User: An arginine on a helix of this target, a peptide deformylase from Micromonosporaceae, catches my eye: a large positive charge in the middle of the binding site. Here is the target sequence: MTMRPIRIIGDPVLRTGCEPVTSFDADLRALVGDLMDTLLGAPGRAGVAAPQIGVPAQVFVYDADGHRGHMINPTVELSEESQDDDEGCLSIPGLYFPTPRALHATARGFDQHGEPLTISGSGFLARALQHETDHLAGRLYVDTLRGDARRRALREIRAGRFDSPTRRR
And here is the starting minibinder, 78 residues long: MSEEDEDEEEEDFEFAKELITNFIKEAKNNWRLRRALKKYFTSPEFIKDMAELFGLSDADAEELRKLYLEKLEELDKR

Folding the sequences together gives this model.
């Protein structure tokens, strides 16, 4: 069993950003395996980034719109067209908020063996690619929220009982 | 301010300290991670996160910043 606990919003590992992978070795492939095990350990998970399991490396895995894979050291190109739909995060458990994203995204990076890899998608897959790439830069989807939507989200996050049940009497 | 609000602020402060303390322990033997932590602690984003995610006053957030920057500097000298 190689699943690791998911790190929760407020944990510094989600803010420090990630180092590029420079060695495509067995340790990297073990990390990809751990991430994939974590992704597939419960239904409905569209992606997991390495910092979410406490590893600040530029690695993510995804399972969205019939596409499943991983990417190392990603960069993304984004469309001008946008979408607005609910987004959630394993690091902000139990909450979903409307989150604007580019409608189309193309992610470029490497597979776990160091070979070039390109993933293109729209809609939900594009959302997942943007979401996971943000994690590698220390960004969370709530960082994109503005005005009342942001205020509501932050209020609900702070009131979150699932993260610290003993914080509430 | 109600008694419940005071309890929540106190619990939020201790929770923030716990998360940071545990992560600094993880960075003990990783100088690149310590450098990244110092960058975060010195950024405006840290103060904003402490206020928005934990409800900390600026004074409490600065106390945490000072404490943990000092701890990271001590680890760098080992």
């Amino acid at each position: 069993m190689t699943m690791r606990p998911i790190r929760i919003i407020g944990d510094p590992v989600l803010r420090t950003g990630c180092e590029p992978v420079t060695s495509f070795d067995a340790d990297l492939r073990a990390l990809v395996g751990d991430l994939m095990d974590t992704l597939l350990g419960a239904p409905g998970r569209a992606g997991v980034a390495a910092p979410q399991i406490g590893v600040p490396a530029q690695v993510f895995v995804y399972d969205a719109d019939g596409h499943r894979g991983h990417m190392i050291n990603p960069t993304v190109e984004l469309s001008e067209e946008s979408q607005d739909d609910d987004e959630g995060c394993l690091s902000i458990p139990g909450l979903y908020f409307p989150t604007p994203r580019a409608l189309h995204a193309t992610a470029r990076g490497f597979d776990q063996h160091g070979e070039p890899l390109t993933i293109s998608g729209s809609g939900f897959l594009a959302r997942a690619l943007q979401h996971e790439t943000d994690h590698l830069a220390g960004r969370l989807y709530v960082d994109t929220l503005r005005g009342d939507a942001r205020r509501r989200a932050l209020r609900e996050i702070r009131a979150g009982r699932f993260d610290s049940p003993t914080r509430r009497r | 301010m109600s008694e419940e609000d005071e309890d929540e602020e106190e619990e939020d402060f201790e929770f923030a300290k716990e998360l940071i303390t545990n992560f600094i322990k993880e960075a003990k033997n990783n100088w690149r991670l310590r450098r990244a932590l110092k960058k975060y602690f010195t950024s405006p984003e840290f103060i904003k996160d402490m206020a928005e995610l934990f409800g900390l006053s600026d004074a409490d957030a600065e106390e945490l910043r000072k404490l943990y920057l000092e701890k990271l500097e001590e680890l760098d000298k080992r």
The arginine is Arg15. What holds it in the starting design?

Expert: Two acids on the binder's helix 4, Asp49 and Glu45, form salt bridges with it. Nearby, binder Glu26 pairs with target Arg7 and binder Glu52 with target Arg150. Between these charges, binder Leu19, Phe23, Leu37 and Leu53 cover a greasier strip running from target Ile9 to Thr16. Structures and binding verdicts alike are computed, the verdicts from a score of the predicted interface; nothing here is measured.

User: Take D12N, D49N and L53Q together, the first on helix 1 and the others on helix 4. Do these mutations damage binding to the target?

Expert: They do; predicted binding suffers badly, and the starting design stays the current lead. Asp49 held Arg15 through a salt bridge and Leu53 rested on target Ile9, while Asp12 had no steady contact. In the mutant, the model can't place these residues reliably, so no new contacts can be read. Asparagine has no charge to offer Arg15, which may contribute, but the three changes can't be separated.

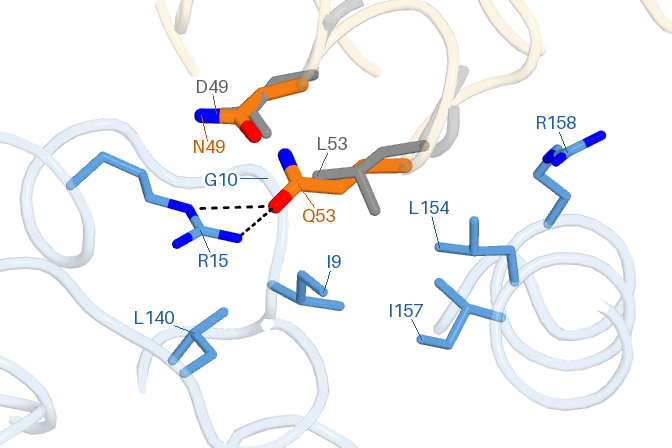
Close-up of L53Q and D49N, with target Ile9, Arg15 and Leu154 among the residues drawn; the old side chain is gray, the new one orange and the target blue. The close-ups each come from a single predicted structure, whose polar contacts are dashed; the text goes by what most predictions agree on, which may be fewer bonds.

User: Next, F15H and L19F on helix 2 with F54Y on helix 4. Would this mutant bind more tightly or more loosely than the current lead?

Expert: Much more loosely, by prediction, so the lead is unchanged. Phe15 lay against target Arg167, and His15 moves to Phe162. Leu19 touched Gly10 and Asp11, but Phe19 keeps only Gly10. Tyr54 leaves Gly10 for Phe162. The whole pose shifts, and Glu45 loses its salt bridge with Arg15. That lost charge pairing is a plausible part of the cost, though no single mutation can be blamed.

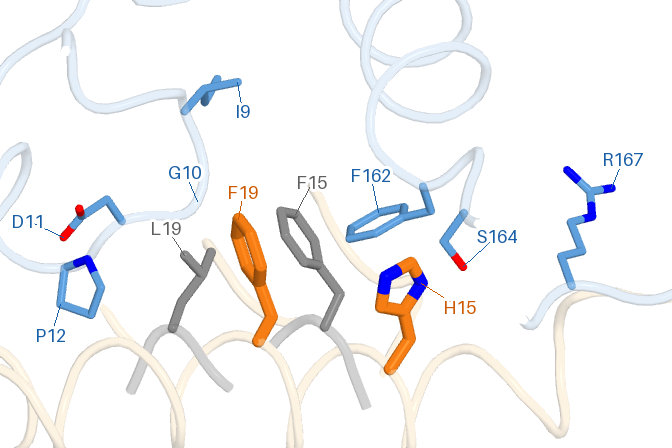
Close-up of L19F and F15H, with target Gly10, Asp11, Phe162 and Arg167 among the residues drawn.

User: Is binding enhanced by L33Y, a single mutation on helix 3?

Expert: No, it is diminished in the prediction, and the lead stands. Leu33 only grazes target Thr16 and Pro56. Tyr33 does more on paper, with a hydrogen bond to Asp11 and packing against Asp11 and Val13. But the binder shifts, and Leu37 gives up Thr16 while Leu19 gives up Gly10. The likely reason is size: the larger ring seems to gain its own contacts at its neighbors' expense.

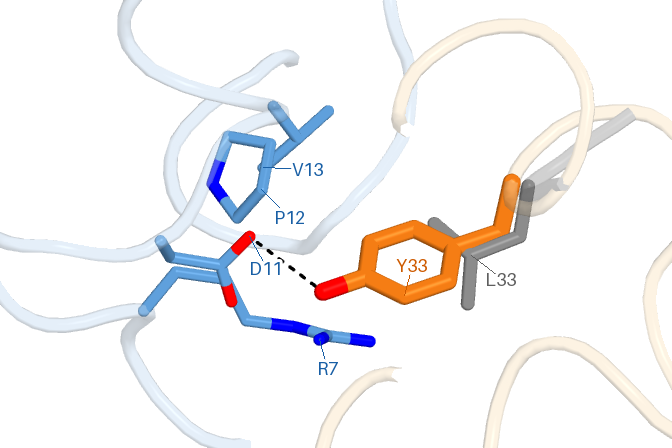
Close-up of L33Y, with target Arg7, Asp11, Pro12 and Val13.

User: What is the net effect of altering the current lead with E26D on helix 2 and E45D and F54A on helix 4?

Expert: A net gain in predicted binding, so all three mutations carry forward into a new lead. Asp26 keeps the salt bridge with Arg7, though it now also sits near the like-charged Asp11. Asp45 lets go of Arg15, and Ala54 swaps Phe54's packing on Gly10 for faint contact with Arg158 and Arg161. As the pose shifts, Asn22 reaches Arg7 and Leu33 settles on Thr16 and Pro56, while Phe23 leaves Pro12 and Val13. Trimming three side chains may let the helices sit differently, but the predictions don't show which change matters.

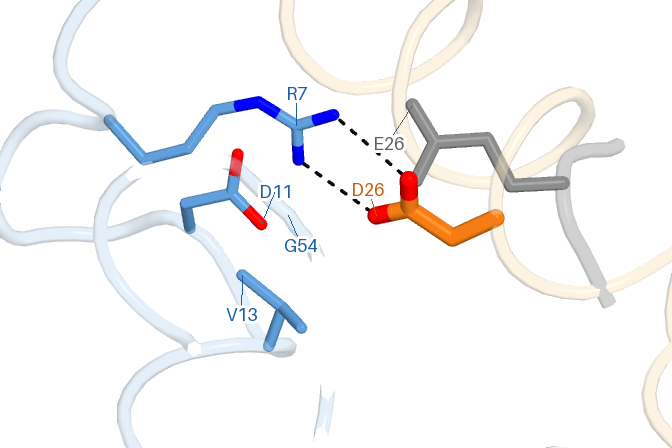
Close-up of E26D, with target Arg7, Asp11, Val13 and Gly54.

User: On that new lead, classify the effect of L19Q, D26Q and E52K: enhancing, neutral or detrimental?

Expert: Strongly detrimental, as modelled; the lead is kept. Before, Leu19 packed on Asp11, Asp26 paired with Arg7, and Glu52 paired with Arg150 while lying along Leu154. Afterwards the model finds no dependable placement for any of them. Two negative charges facing arginines are gone, and Lys52 would bring a positive charge towards Arg150, so repulsion is a reasonable suspicion. The share of each mutation is unknown.

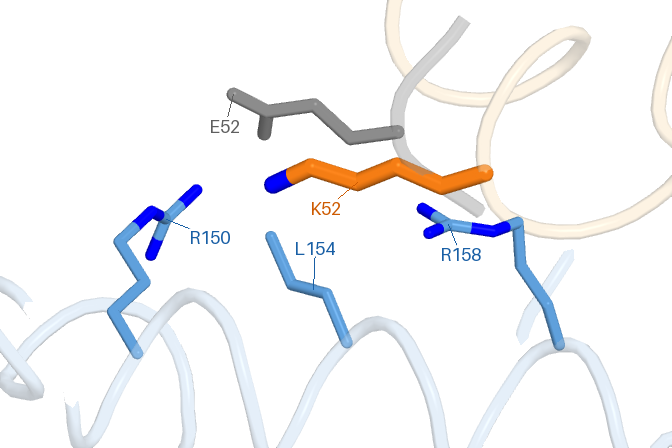
Close-up of E52K, with target Arg150, Leu154 and Arg158.

User: Do E11N on helix 1, L37I on helix 3 and K48E on helix 4 damage binding?

Expert: Yes, the expected loss is large, and the lead doesn't change. Glu11 had a salt bridge with target Arg167 and packed on Phe162; Asn11 has no steady contact. Ile37 keeps Pro12 but loses Thr16. Lys48 sat close to the like-charged Arg150, and Glu48 removes that clash of charge yet scarcely reaches the arginine. Losing the Glu11 charge may hurt, but the group can't be untangled.

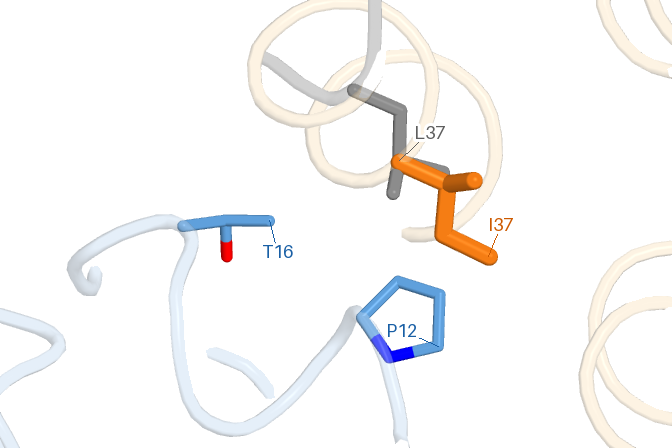
Close-up of L37I, with target Pro12 and Thr16.

User: How about D12N, A36G and E52R, on helices 1, 3 and 4? Tighter or looser than the current lead?

Expert: Far looser, according to the prediction, so the lead remains. In the lead, Asp12 pairs with target Arg161 and touches Phe162, Ala36 packs on Thr16, and Glu52 pairs with Arg150. None of the replacements is placed with confidence. Arg52 would put like charge beside Arg150, a probable problem, though the other two mutations may share the blame.

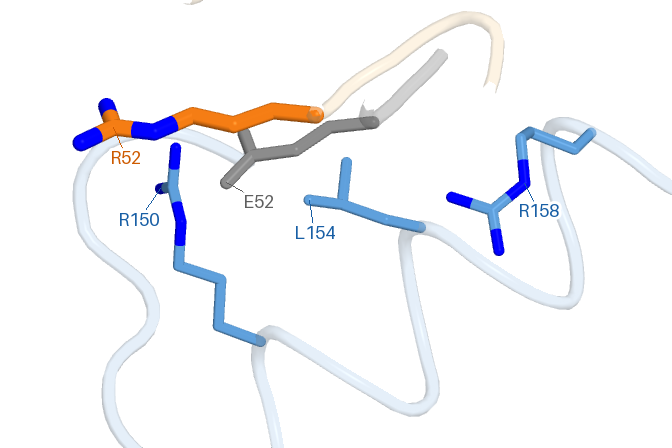
Close-up of E52R, with target Arg150, Leu154 and Arg158.

User: Is binding enhanced by D12N combined with L37K and F41K, the last two on helix 3?

Expert: No, it is heavily diminished in the model, and the lead holds. Leu37 covered Pro12 and Thr16, and Phe41 also lay on Pro12. With two lysines there, the interface can no longer be modelled reliably. Charged side chains are a poor match for a greasy proline, which probably matters, although D12N is in the mix too.

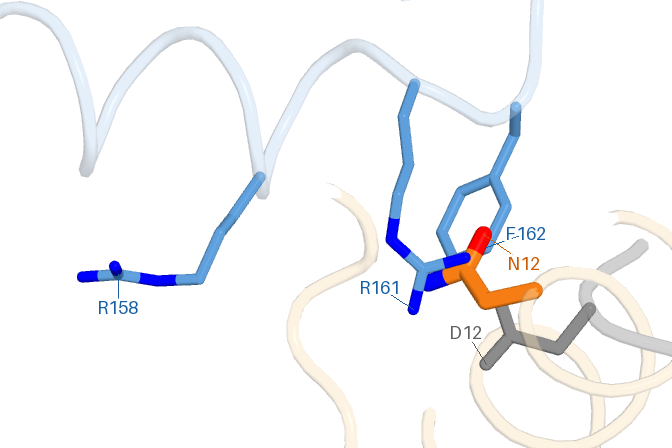
Close-up of D12N, with target Arg158, Arg161 and Phe162.

User: What is the net effect of N22Q on helix 2 with E52Q and A54E on helix 4?

Expert: No net effect to speak of in the prediction, so the lead is retained. Gln22 still packs on Arg7. Gln52 replaces the salt bridge to Arg150 with a hydrogen bond and stays on Leu154. Glu54 gains a salt bridge with Arg161, while Asp12 loses its own to that same arginine. One charge pairing may simply stand in for another.

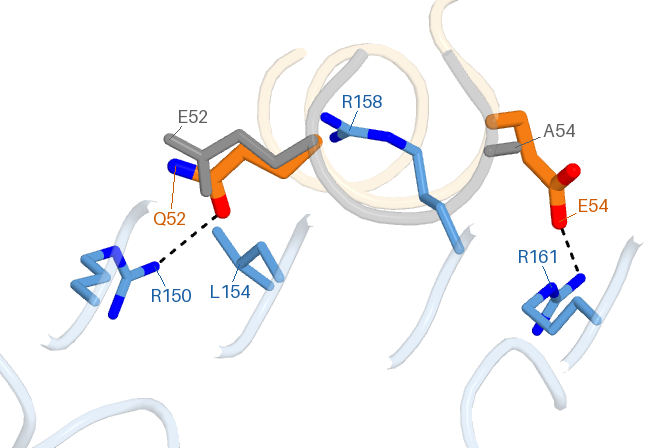
Close-up of E52Q and A54E, with target Arg150, Leu154, Arg158 and Arg161.

User: And E52D alone: enhancing, neutral or detrimental?

Expert: Neutral, as predicted, and the lead is unchanged. Asp52 keeps everything Glu52 had: the salt bridge with Arg150, the packing on Leu154 and the hydrogen bond from its own backbone to Arg158. The shorter acid carries the same charge, which probably explains the tie. Asp12 loses its salt bridge with Arg161, at no visible cost.

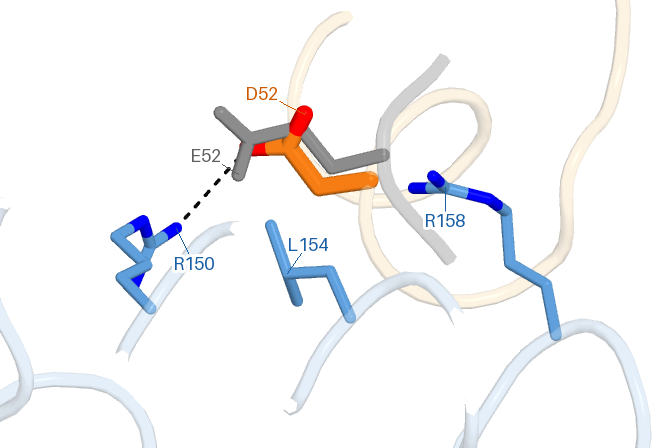
Close-up of E52D, with target Arg150, Leu154 and Arg158.

User: Does L19H, alone on helix 2, damage binding?

Expert: It doesn't; predicted binding improves, and His19 joins the lead. Leu19 packed only on Asp11. His19 packs on Gly10, Asp11 and Pro12, and its side chain hydrogen-bonds to the backbone of Gly10. With the pose shifted, Asn22 also gains a hydrogen bond to Asp11. Histidine's ring can both pack and hydrogen-bond, which seems to suit this polar stretch better than leucine.

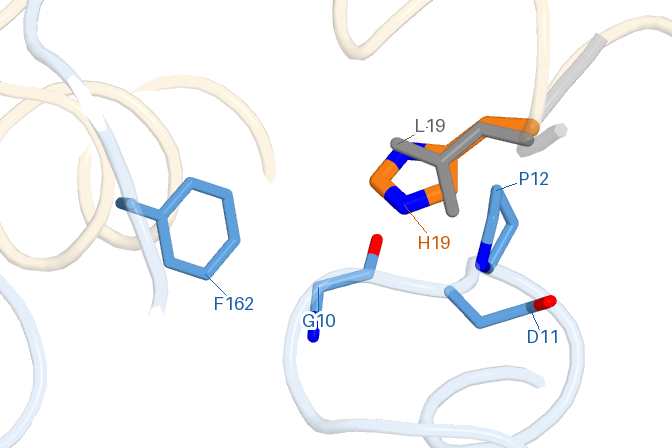
Close-up of L19H, with target Gly10, Asp11, Pro12 and Phe162.

User: With His19 in place, would N22Q on its own bind more tightly or more loosely?

Expert: Much more loosely, the model says, so Asn22 stays. Gln22 still packs on Arg7 but drops the hydrogen bond to Asp11, and His19 loses its bond to Gly10 and its packing on Pro12. The longer side chain probably fits poorly beside His19. The same mutation was tolerated in a group before His19 arrived, so its effect seems to depend on the surroundings.

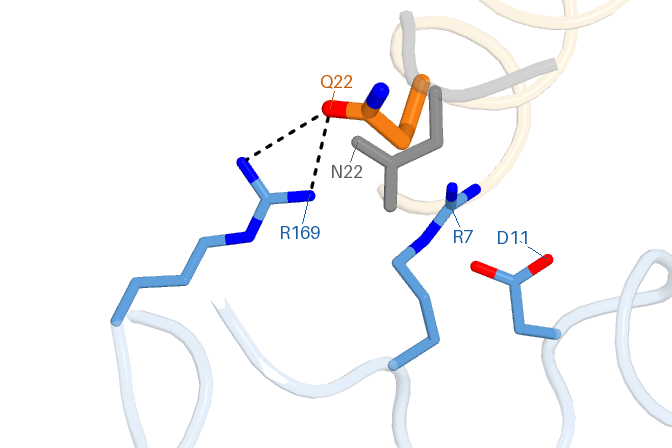
Close-up of N22Q, with target Arg7, Asp11 and Arg169.

User: Is binding enhanced by L56S, in the loop after helix 4?

Expert: No, it is greatly diminished by prediction, and the lead stays put. Neither Leu56 nor Ser56 has a steady contact with the target, so direct contacts don't explain this. The pose does shift, costing the hydrogen bonds from His19 to Gly10 and from Asn22 to Asp11. Perhaps the greasy leucine supports the binder's own fold, where a small polar serine can't.

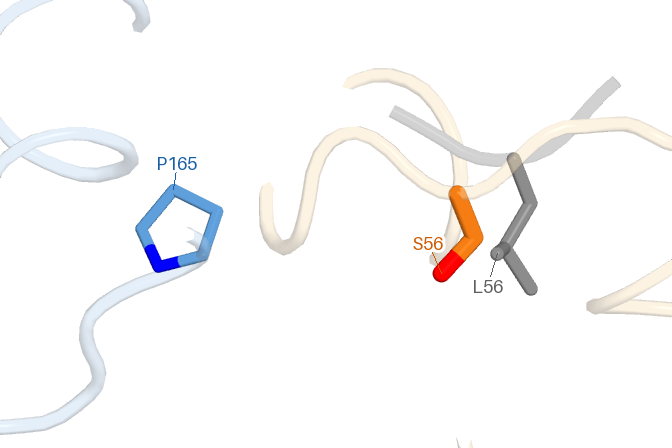
Close-up of L56S, with target Pro165.

User: What is the net effect of L37V on helix 3?

Expert: A large net loss in modelled binding; the lead keeps Leu37. Val37 still packs on Pro12 and Thr16, so its own contacts don't account for the drop. Elsewhere, His19 loses its hydrogen bond to Gly10 and its packing on Gly10 and Asp11. Valine is smaller, and the space it leaves may let the helices move.

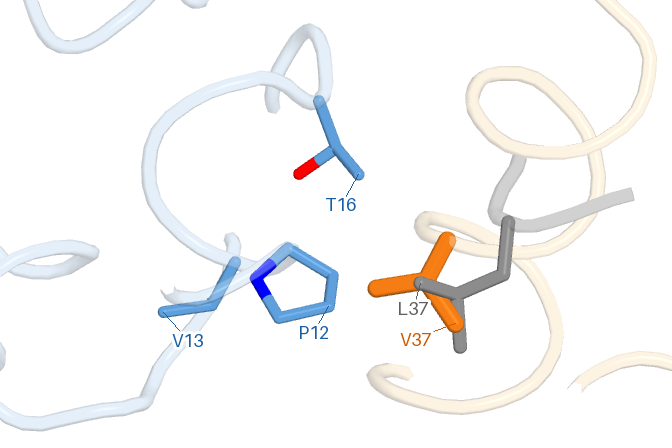
Close-up of L37V, with target Pro12, Val13 and Thr16.

User: Classify F15I, L37M and L53I, on helices 2, 3 and 4.

Expert: Detrimental, in the prediction, and none is adopted. Phe15 packed on Phe162, but Ile15 turns to Asp163. Met37 keeps Thr16 and loses Pro12, while Ile53 keeps Ile9 and loses Phe162. His19 also loses its hold on Gly10 and Pro12. Giving up an aromatic partner for Phe162 may hurt, but the three mutations arrive together.

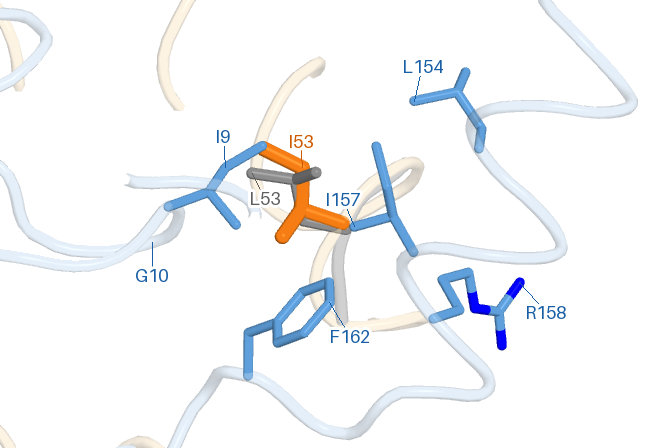
Close-up of L53I, with target Ile9, Leu154 and Phe162 among the residues drawn.

User: Does A36I on helix 3 damage binding?

Expert: It does, and the predicted loss is large, so Ala36 remains. Ala36 packs on Thr16 alone, whereas Ile36 adds Glu19 and Pro56. Yet the pose shifts, and the hydrogen bonds from His19 to Gly10 and from Asn22 to Asp11 disappear. The extra bulk probably pushes the helix out of place.

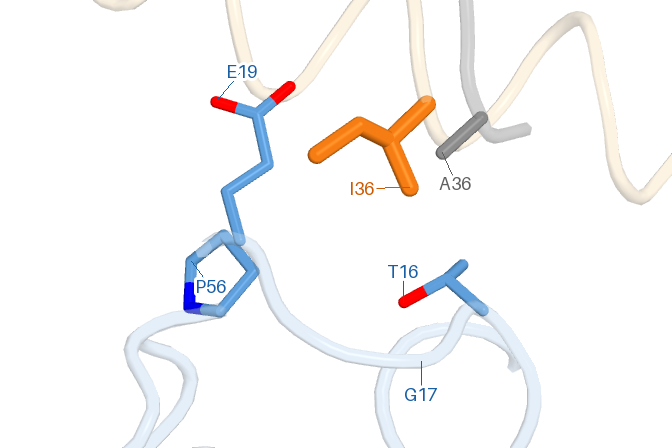
Close-up of A36I, with target Thr16, Gly17, Glu19 and Pro56.

User: And E8S, on helix 1: tighter or looser than the current lead?

Expert: Neither; it is expected to bind about as well, and the lead is unchanged. Glu8 has no steady contact with the target, and nor does Ser8. A position that doesn't touch the target has little to lose there.

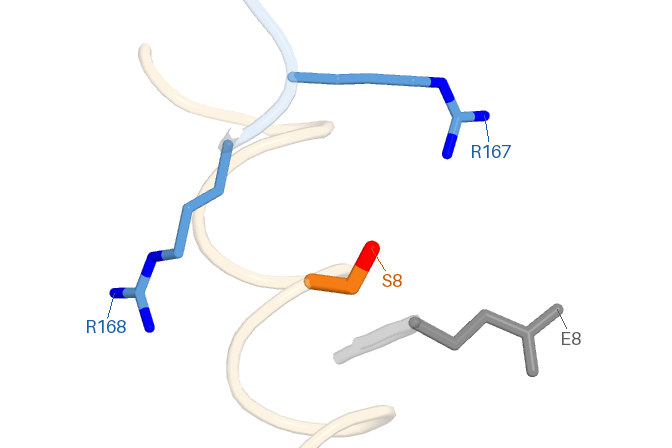
Close-up of E8S, with target Arg167 and Arg168.

User: Which design is best overall, then?

Expert: The one carrying L19H, E26D, E45D and F54A, predicted to bind far better than the start: MSEEDEDEEEEDFEFAKEHITNFIKDAKNNWRLRRALKKYFTSPDFIKDMAELAGLSDADAEELRKLYLEKLEELDKR

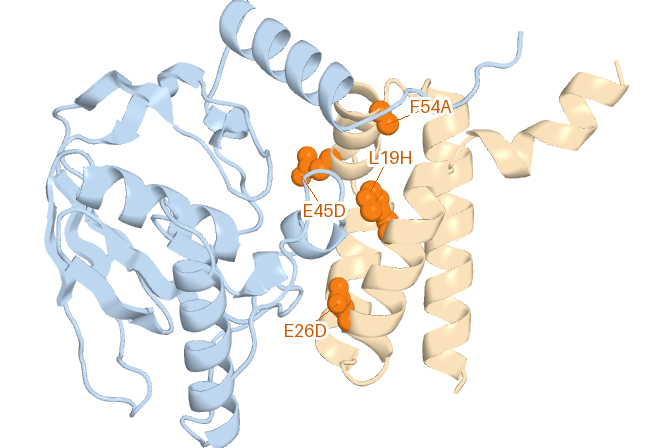
The whole final complex, with the target in pale blue, the binder in pale orange and the side chains that differ from the start as orange spheres.

User: So what does this target want from a binder?

Expert: The predictions favor acids facing its arginines: Asp26 for Arg7, Asp49 for Arg15, and Glu or Asp at 52 for Arg150. Lysine or arginine at 52 appears only in groups that fare badly, so avoiding positive charge there is sensible but not proven.

Around Gly10 and Asp11, they favor His19 beside Asn22, a pair that packs and hydrogen-bonds. Once His19 is present, a longer glutamine at 22 is best avoided.

Helix 3 needs greasy side chains of the right size over Pro12, Thr16 and Pro56: Leu33, Ala36 and Leu37. Tyr33, Ile36 and Val37 each lower the prediction alone, even where they keep or add contacts. Phe15 and Leu53 serve the greasy patch at Ile9 and Phe162, though their replacements were tried only in groups.

Position 54 looks more forgiving, since alanine and glutamate both appear in designs that hold up. Leu56 is worth keeping even though it doesn't touch the target. Above all, the predictions favor a mutation that preserves the whole pose over one that merely adds a contact of its own.